Interviewer: The target is a bacterial PAS/PAC domain: MVDFDTIAARLVTETEEAIIYATRDGIIRLWNGGSEKLFGYTAGEALGKSLDIIIPEKHRKAHWDGWDRVMESGETRYGSEPLNVPGIRADGSKMSLEFSITILKDDSGKIEGVAAFLRDVTANWDEKKALRIRIKELERQIEGH

The starting design is a 90-residue minibinder: SKKELAKRLKKLLKKEVEKAEKAEKEAKARGEKPKGGPENGGPSFAQVYVAKNILPSPTEEALEFLEMNMSAFSDLPEAKEILKEYIDLL

Predicted complex (target, then binder):
């Protein structure tokens, strides 16, 4: 019958959410259909690659410094709020990402890898900025009266 | 100016990153696993991660990073102040 492991695998495969799993050294081991849509790499192109492929070059050092901090401390539980960061697609276009992570540990409590759940917020962010500009314009019109 | 606000932000966040790195180095010297986060008197992982992305960014991008991630800075009143001034300049 359908068991938990089968349901979990189907959820990861069938969700439209982008899900990535990377080992301690940042090598991609899971890249679902949502990730293919979001970034434009097929799983065959992404598996075995570094997370660098989705990180703009100027932000890579900061990413890996933060990554290393997680690997040493194991402490993202209090900082598990989604983060908004720049990303890059296979075609080189830039994007704004919202992501959160889940740390997977082995039986001894050592980190095996990190699952990331990612969402494109480029349009939402652009809309928020446009609304802010619009509100300031309306406020100036009211003051001008 | 945006340039002045970005410089203030980067200086503030550089202090937080250095504080976290010092605490981590001291924990390792004692043979301990580093602990971060507000409950241990240090910045959260989210603060350090966003701060390190802000530090190398151009002026306006740095302020946009702060705006995008203000919830991660809820315990830093100066960051909130800088955000308010930035939004007023838009």
């Amino acid at each position: 019958m359908v068991d938990f492991d089968t349901i979990a695998a189907r959820l990861v495969t069938e969700t439209e959410e982008a899900i990535i799993y990377a080992t301690r050294d940042g090598i991609i081991r899971l890249w679902n259909g949502g990730s293919e849509k979001l970034f434009g790499y097929t799983a065959g192109e992404a598996l075995g690659k570094s997370l660098d492929i989705i990180i703009p070059e100027k932000h890579r050092k900061a990413h890996w410094d933060g990554w290393d901090r997680v690997m040493e401390s194991g402490e993202t539980r209090y900082g598990s709020e989604p983060l908004n960061v720049p990303g890059i697609r296979a075609d080189g276009s830039k994007m704004s990402l919202e992501f959160s992570i889940t740390i997977l540990k082995d039986d001894s409590g050592k980190i095996e890898g990190v699952a990331a759940f990612l969402r494109d917020v480029t349009a939402n962010w652009d809309e928020k900025k446009a609304l802010r500009i619009r509100i300031k314009e309306l406020e100036r019109q009211i003051e001008g009266h | 100016s945006k340039k002045e606000l970005a410089k203030r932000l980067k200086k503030l966040l550089k202090k937080e990153v250095e504080k976290a790195e010092k605490a981590e180095k001291e924990a390792k010297a004692r043979g301990e696993k580093p602990k971060g986060g507000p409950e241990n008197g240090g910045p959260s992982f989210a603060q350090v991660y966003v701060a390190k992305n802000i530090l190398p960014s151009p002026t306006e991008e740095a302020l946009e990073f702060l705006e995008m991630n203000m919830s991660a800075f809820s315990d830093l009143p100066e960051a909130k102040e800088i955000l308010k001034e930035y939004i007023d300049l838009l």

Where do they meet?

Designer: Binder helix 1 pairs glutamates with target R69, while helix 2 lays F45 and Y49 across target H63, G66, V70, L83 and V85. Helix 3 hydrogen-bonds to the target strand at N84 and forms salt bridges with target K58, K129 and R132. All structures and binding effects here are computed rather than measured. Each design is compared with the baseline, the best one so far.

Interviewer: What does K33L+E61K do?

Designer: It is predicted to be damaging. In the baseline, loop residue K33 hydrogen-bonds to the backbone of target S73, and E61 on helix 3 pairs with target K58. Leucine's side chain cannot hydrogen-bond, and lysine could repel K58, but the variant has no reliable pose and neither swap can be singled out.

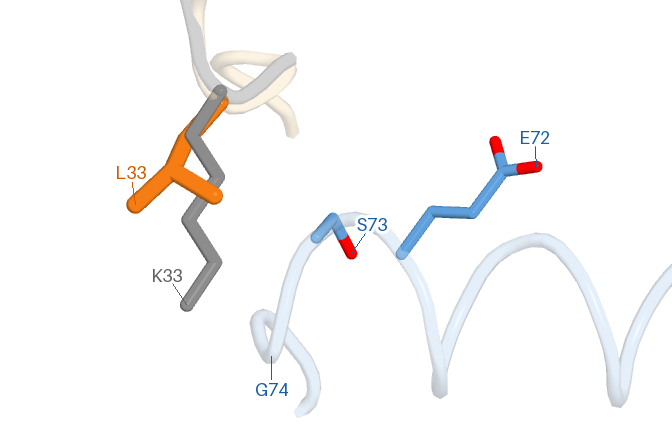
K33L overlaid on the earlier pose near target E72, S73 and G74, with the old side chain gray, the new one orange and target residues blue. Throughout, dashed lines are the polar contacts of just the one model drawn; the text counts only contacts that most of the models share.

Interviewer: And Y49N+M68N?

Designer: Predicted affinity decreases. Binder Y49 hydrogen-bonds to target H63 and rests against L83 and V85, while M68 on helix 3 lies against target N84 and W125. The new placement is uncertain, but two short, polar asparagines probably cover these surfaces poorly.

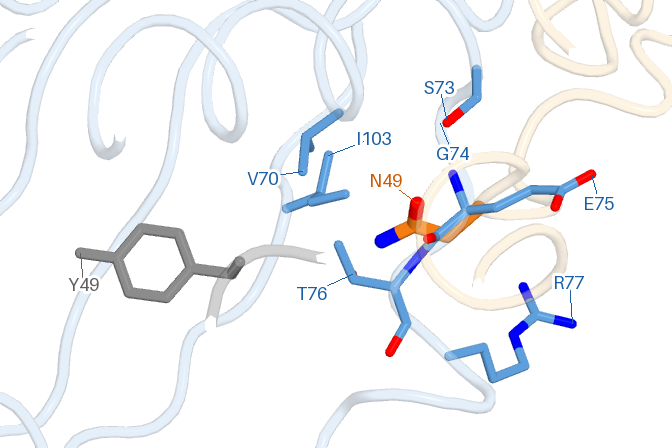
Y49N overlaid on the earlier pose, with target V70, S73, E75 and R77.

Interviewer: How does E61V+L89R fare?

Designer: It is expected to be a weaker binder. Valine cannot keep E61's salt bridge to target K58, and L89 on helix 4, which only grazes target K136, gains a charge that could repel it. Either might matter, and there is no dependable pose to consult.

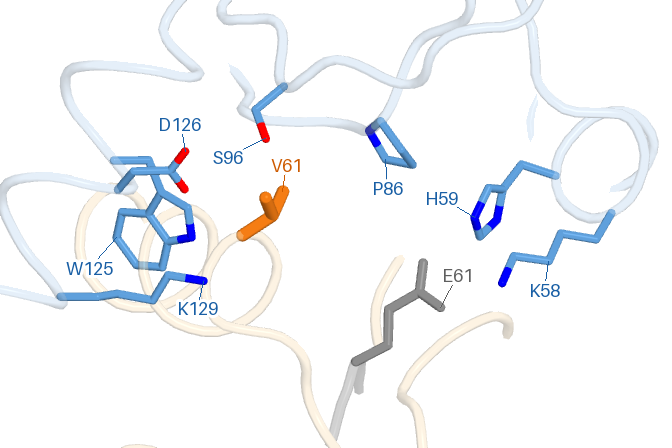
E61V overlaid on the earlier pose, with target K58, H59 and P86.

Interviewer: What about N53H, on helix 2?

Designer: Predicted affinity increases greatly, making this the baseline. Asparagine offers a hydrogen bond to target H59, whereas histidine nestles against target H59, A62 and V85. Its ring plausibly fills the space between the target's helix and strand while remaining polar. Binder F45 also shifts from target V70 toward S73 and E75.

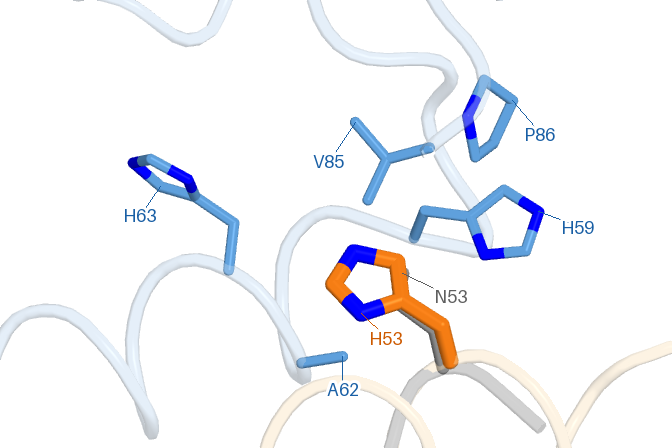
N53H among target H59, A62, H63, V85 and P86.

Interviewer: What happens with Y49E+M68N?

Designer: The pair is expected to hurt badly. In this baseline, binder Y49 touches target H63, G66, L83 and F99, and binder M68 still meets target N84 and W125. The variant cannot be placed with confidence. Burying glutamate in a largely nonpolar patch is probably costly, though losing methionine may contribute too.

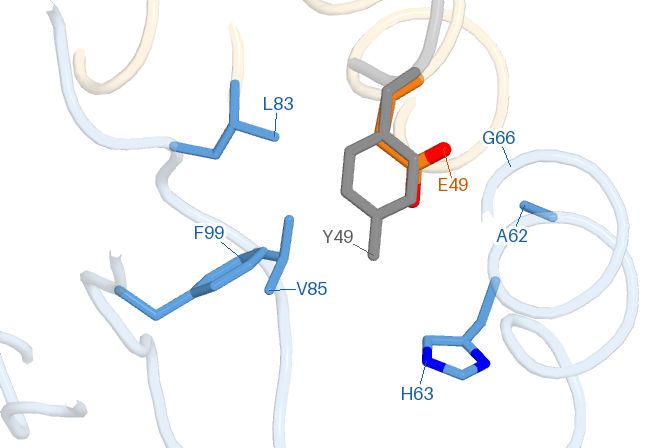
Y49E with target H63, G66, L83 and F99.

Interviewer: And E24R, on helix 1?

Designer: It is predicted to be very damaging. Binder E24 forms a salt bridge with target R69. No trustworthy pose emerges for arginine, but reversing the charge presumably turns attraction into repulsion.

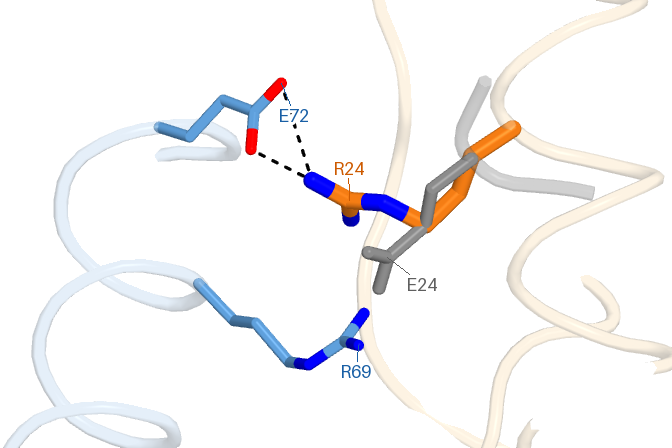
E24R beside target R69 and E72.

Interviewer: What does the loop swap S57N do?

Designer: Predicted affinity decreases sharply. Serine only brushes target H59, and the asparagine variant has no settled pose, so the contacts do not explain the loss.

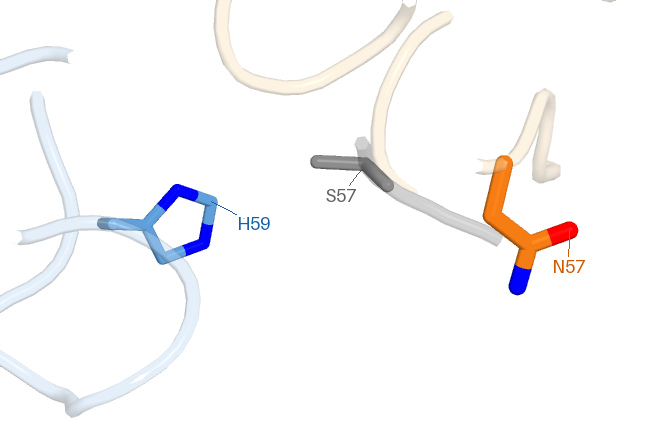
S57N overlaid on the earlier pose near target H59.

Interviewer: How about D88E, on helix 4?

Designer: It is predicted to be tolerated, with no real gain, so D88 stays. Glutamate loses the salt bridge to target K136 but keeps the backbone hydrogen bond, which needs no particular side chain. Binder F45 also loses touch with target S73, suggesting that neither lost contact is essential.

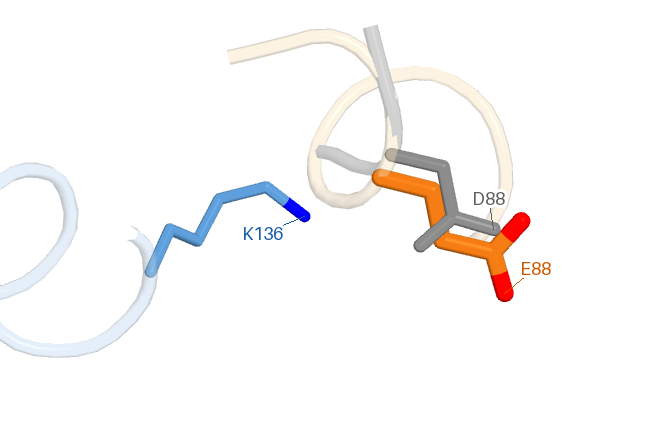
D88E beside target K136.

Interviewer: And G37L, in the loop after helix 1?

Designer: Predicted affinity is about the same, and the baseline stands. Glycine just reaches target Y78, while leucine makes no lasting contact, so its bulk seems to go unused. Binder A46 comes to rest against Y78 without evident benefit.

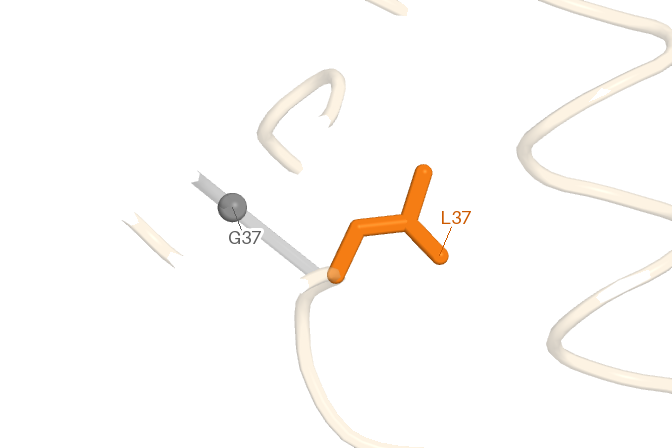
G37L with the old binder overlaid on the new pose and no target residue close enough to draw.

Interviewer: What about L83R, on the binder's helix 4?

Designer: It is predicted to be advantageous and joins N53H in the baseline. Leucine has no consistent target contact, and arginine sits near target R132, a like charge that does not explain a gain. Elsewhere, binder E60 acquires a salt bridge to target K129, while binder F45 leaves target T76. The benefit may therefore be indirect.

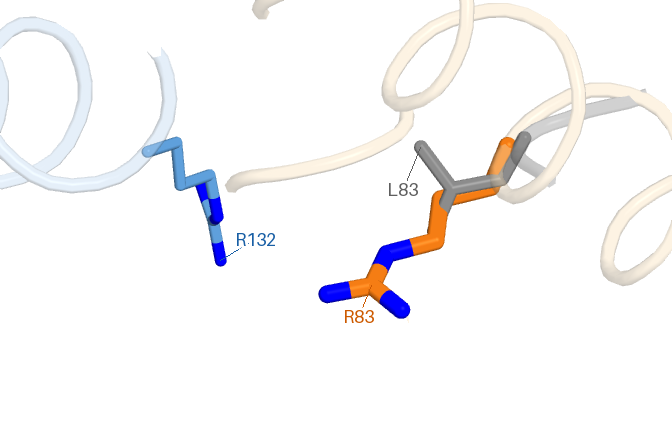
Binder L83R near target R132.

Interviewer: How does E24W+A46I compare?

Designer: It is expected to be a much weaker binder. Tryptophan lies against target R69 and E72 but gives up the salt bridge to R69. Isoleucine on helix 2 keeps alanine's contact with target Y78 and adds target L83. Extra packing thus guarantees nothing. The lost charge pair is a plausible cause, consistent with E24R, but A46I may share the blame.

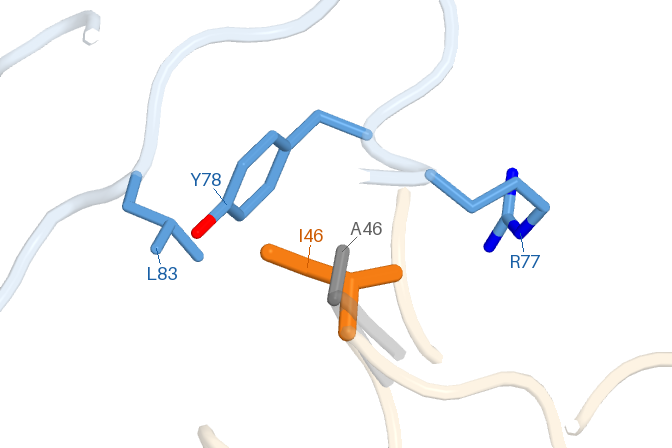
A46I with target R77, Y78 and L83.

Interviewer: What does M68K do on its own?

Designer: Predicted affinity falls steeply. Methionine fits against target N84, S96 and W125, with a backbone hydrogen bond to N84. The lysine variant has no reliable pose. Lysine is similarly long and flexible, so its charged tip is the likely problem.

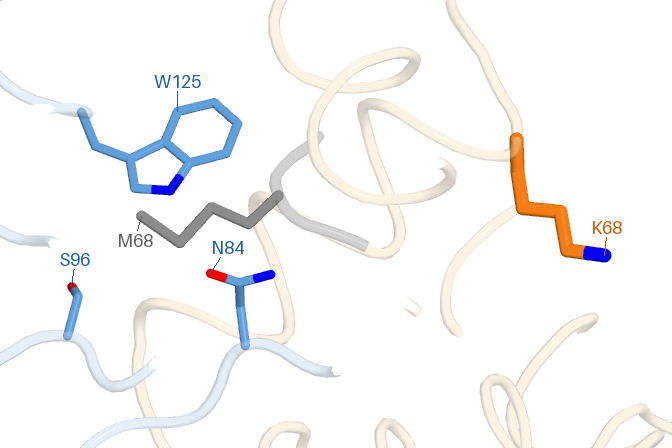
M68K overlaid on the earlier pose, with target N84, S96 and W125.

Interviewer: And E39W+A46I?

Designer: This design is expected to hurt binding considerably. Loop residue E39 has no stable target contact, A46 touches target Y78, and the variant's placement is unresolved. Both designs containing A46I fare poorly, hinting that a branched side chain crowds this spot, but neither isolates it.

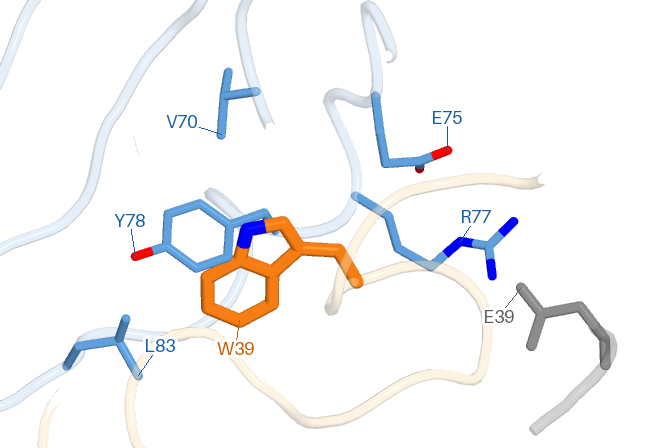
E39W overlaid on the earlier pose, with target V70, E75, R77, Y78 and L83.

Interviewer: What about E67W, on helix 3?

Designer: The swap is predicted to be highly damaging. Glutamate lies against target W125 and R132 and pairs with the arginine's charge. Tryptophan yields no convincing pose; it cannot form that salt bridge and may be too bulky.

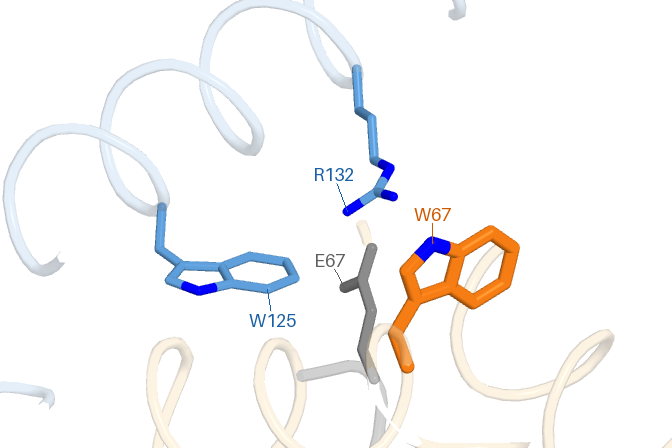
E67W overlaid on the earlier pose beside target W125 and R132.

Interviewer: How does F65M+A72L fare, on the same helix?

Designer: It is expected to help, and both swaps enter the baseline. Methionine keeps phenylalanine's contact with target P86, and leucine lightly touches target L83 where alanine has no steady partner. Two packing contacts disappear: binder Y49 with target G66, and binder E67 with target R132. A flexible methionine or a longer leucine might improve the fit, but the credit cannot be divided.

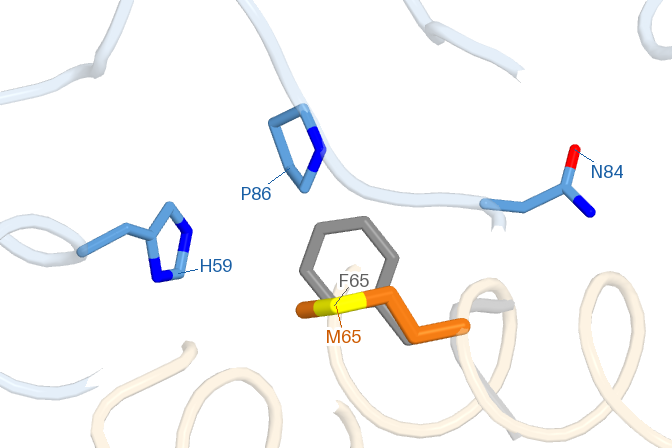
F65M with target H59, N84 and P86.

Interviewer: And N69H, also on helix 3?

Designer: Predicted affinity decreases greatly. Like asparagine, histidine touches target N84 and hydrogen-bonds to its backbone. However, binder Y49 loses its hydrogen bond to target H63, and binder M68 loses both its backbone bond to N84 and its contact with target S96. Binder E64 does gain contact with target W125, but the larger ring seems to unsettle the surrounding interface.

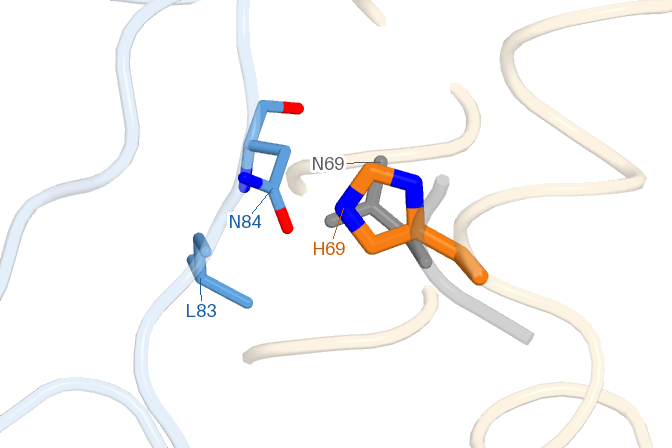
N69H beside target L83 and N84.

Interviewer: Which design comes out best overall?

Designer: N53H+F65M+A72L+L83R, which has a confidently modelled interface and is expected to be a far stronger binder than the start. Its sequence is: SKKELAKRLKKLLKKEVEKAEKAEKEAKARGEKPKGGPENGGPSFAQVYVAKHILPSPTEEALEMLEMNMSLFSDLPEAKEIRKEYIDLL

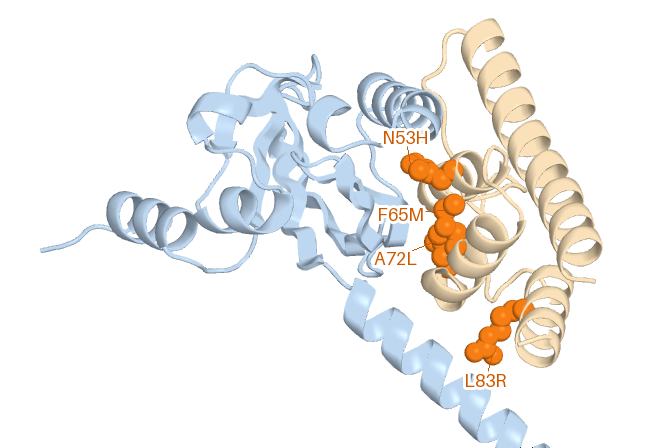
The final complex, with the target pale blue, the binder pale orange and side chains that differ from the start as orange spheres.

Interviewer: So what does this target want from a binder?

Designer: The predictions favor a snug, uncharged center flanked by acidic residues. Histidine at binder position 53, against target H59, A62 and V85, gives the clearest gain. The center also holds aromatic Y49 against target H63, L83 and F99, nonpolar M68 against target W125, and compact N69 bonded to the backbone of target N84. Around it, binder glutamates 24 and 67 pair with target R69 and R132, glutamate 61 with target K58 and K94, and glutamates 60 and 64 with target K129. Binder M65 and L72 are favored as a pair, and R83 is favored for less clear reasons.

They disfavor replacing binder E24 or E67 with the basic or bulky residues seen here, a positive charge at 68, histidine at 69 and asparagine at 57. Keeping binder A46, Y49 and E61 also looks prudent, though that evidence comes only from combined swaps.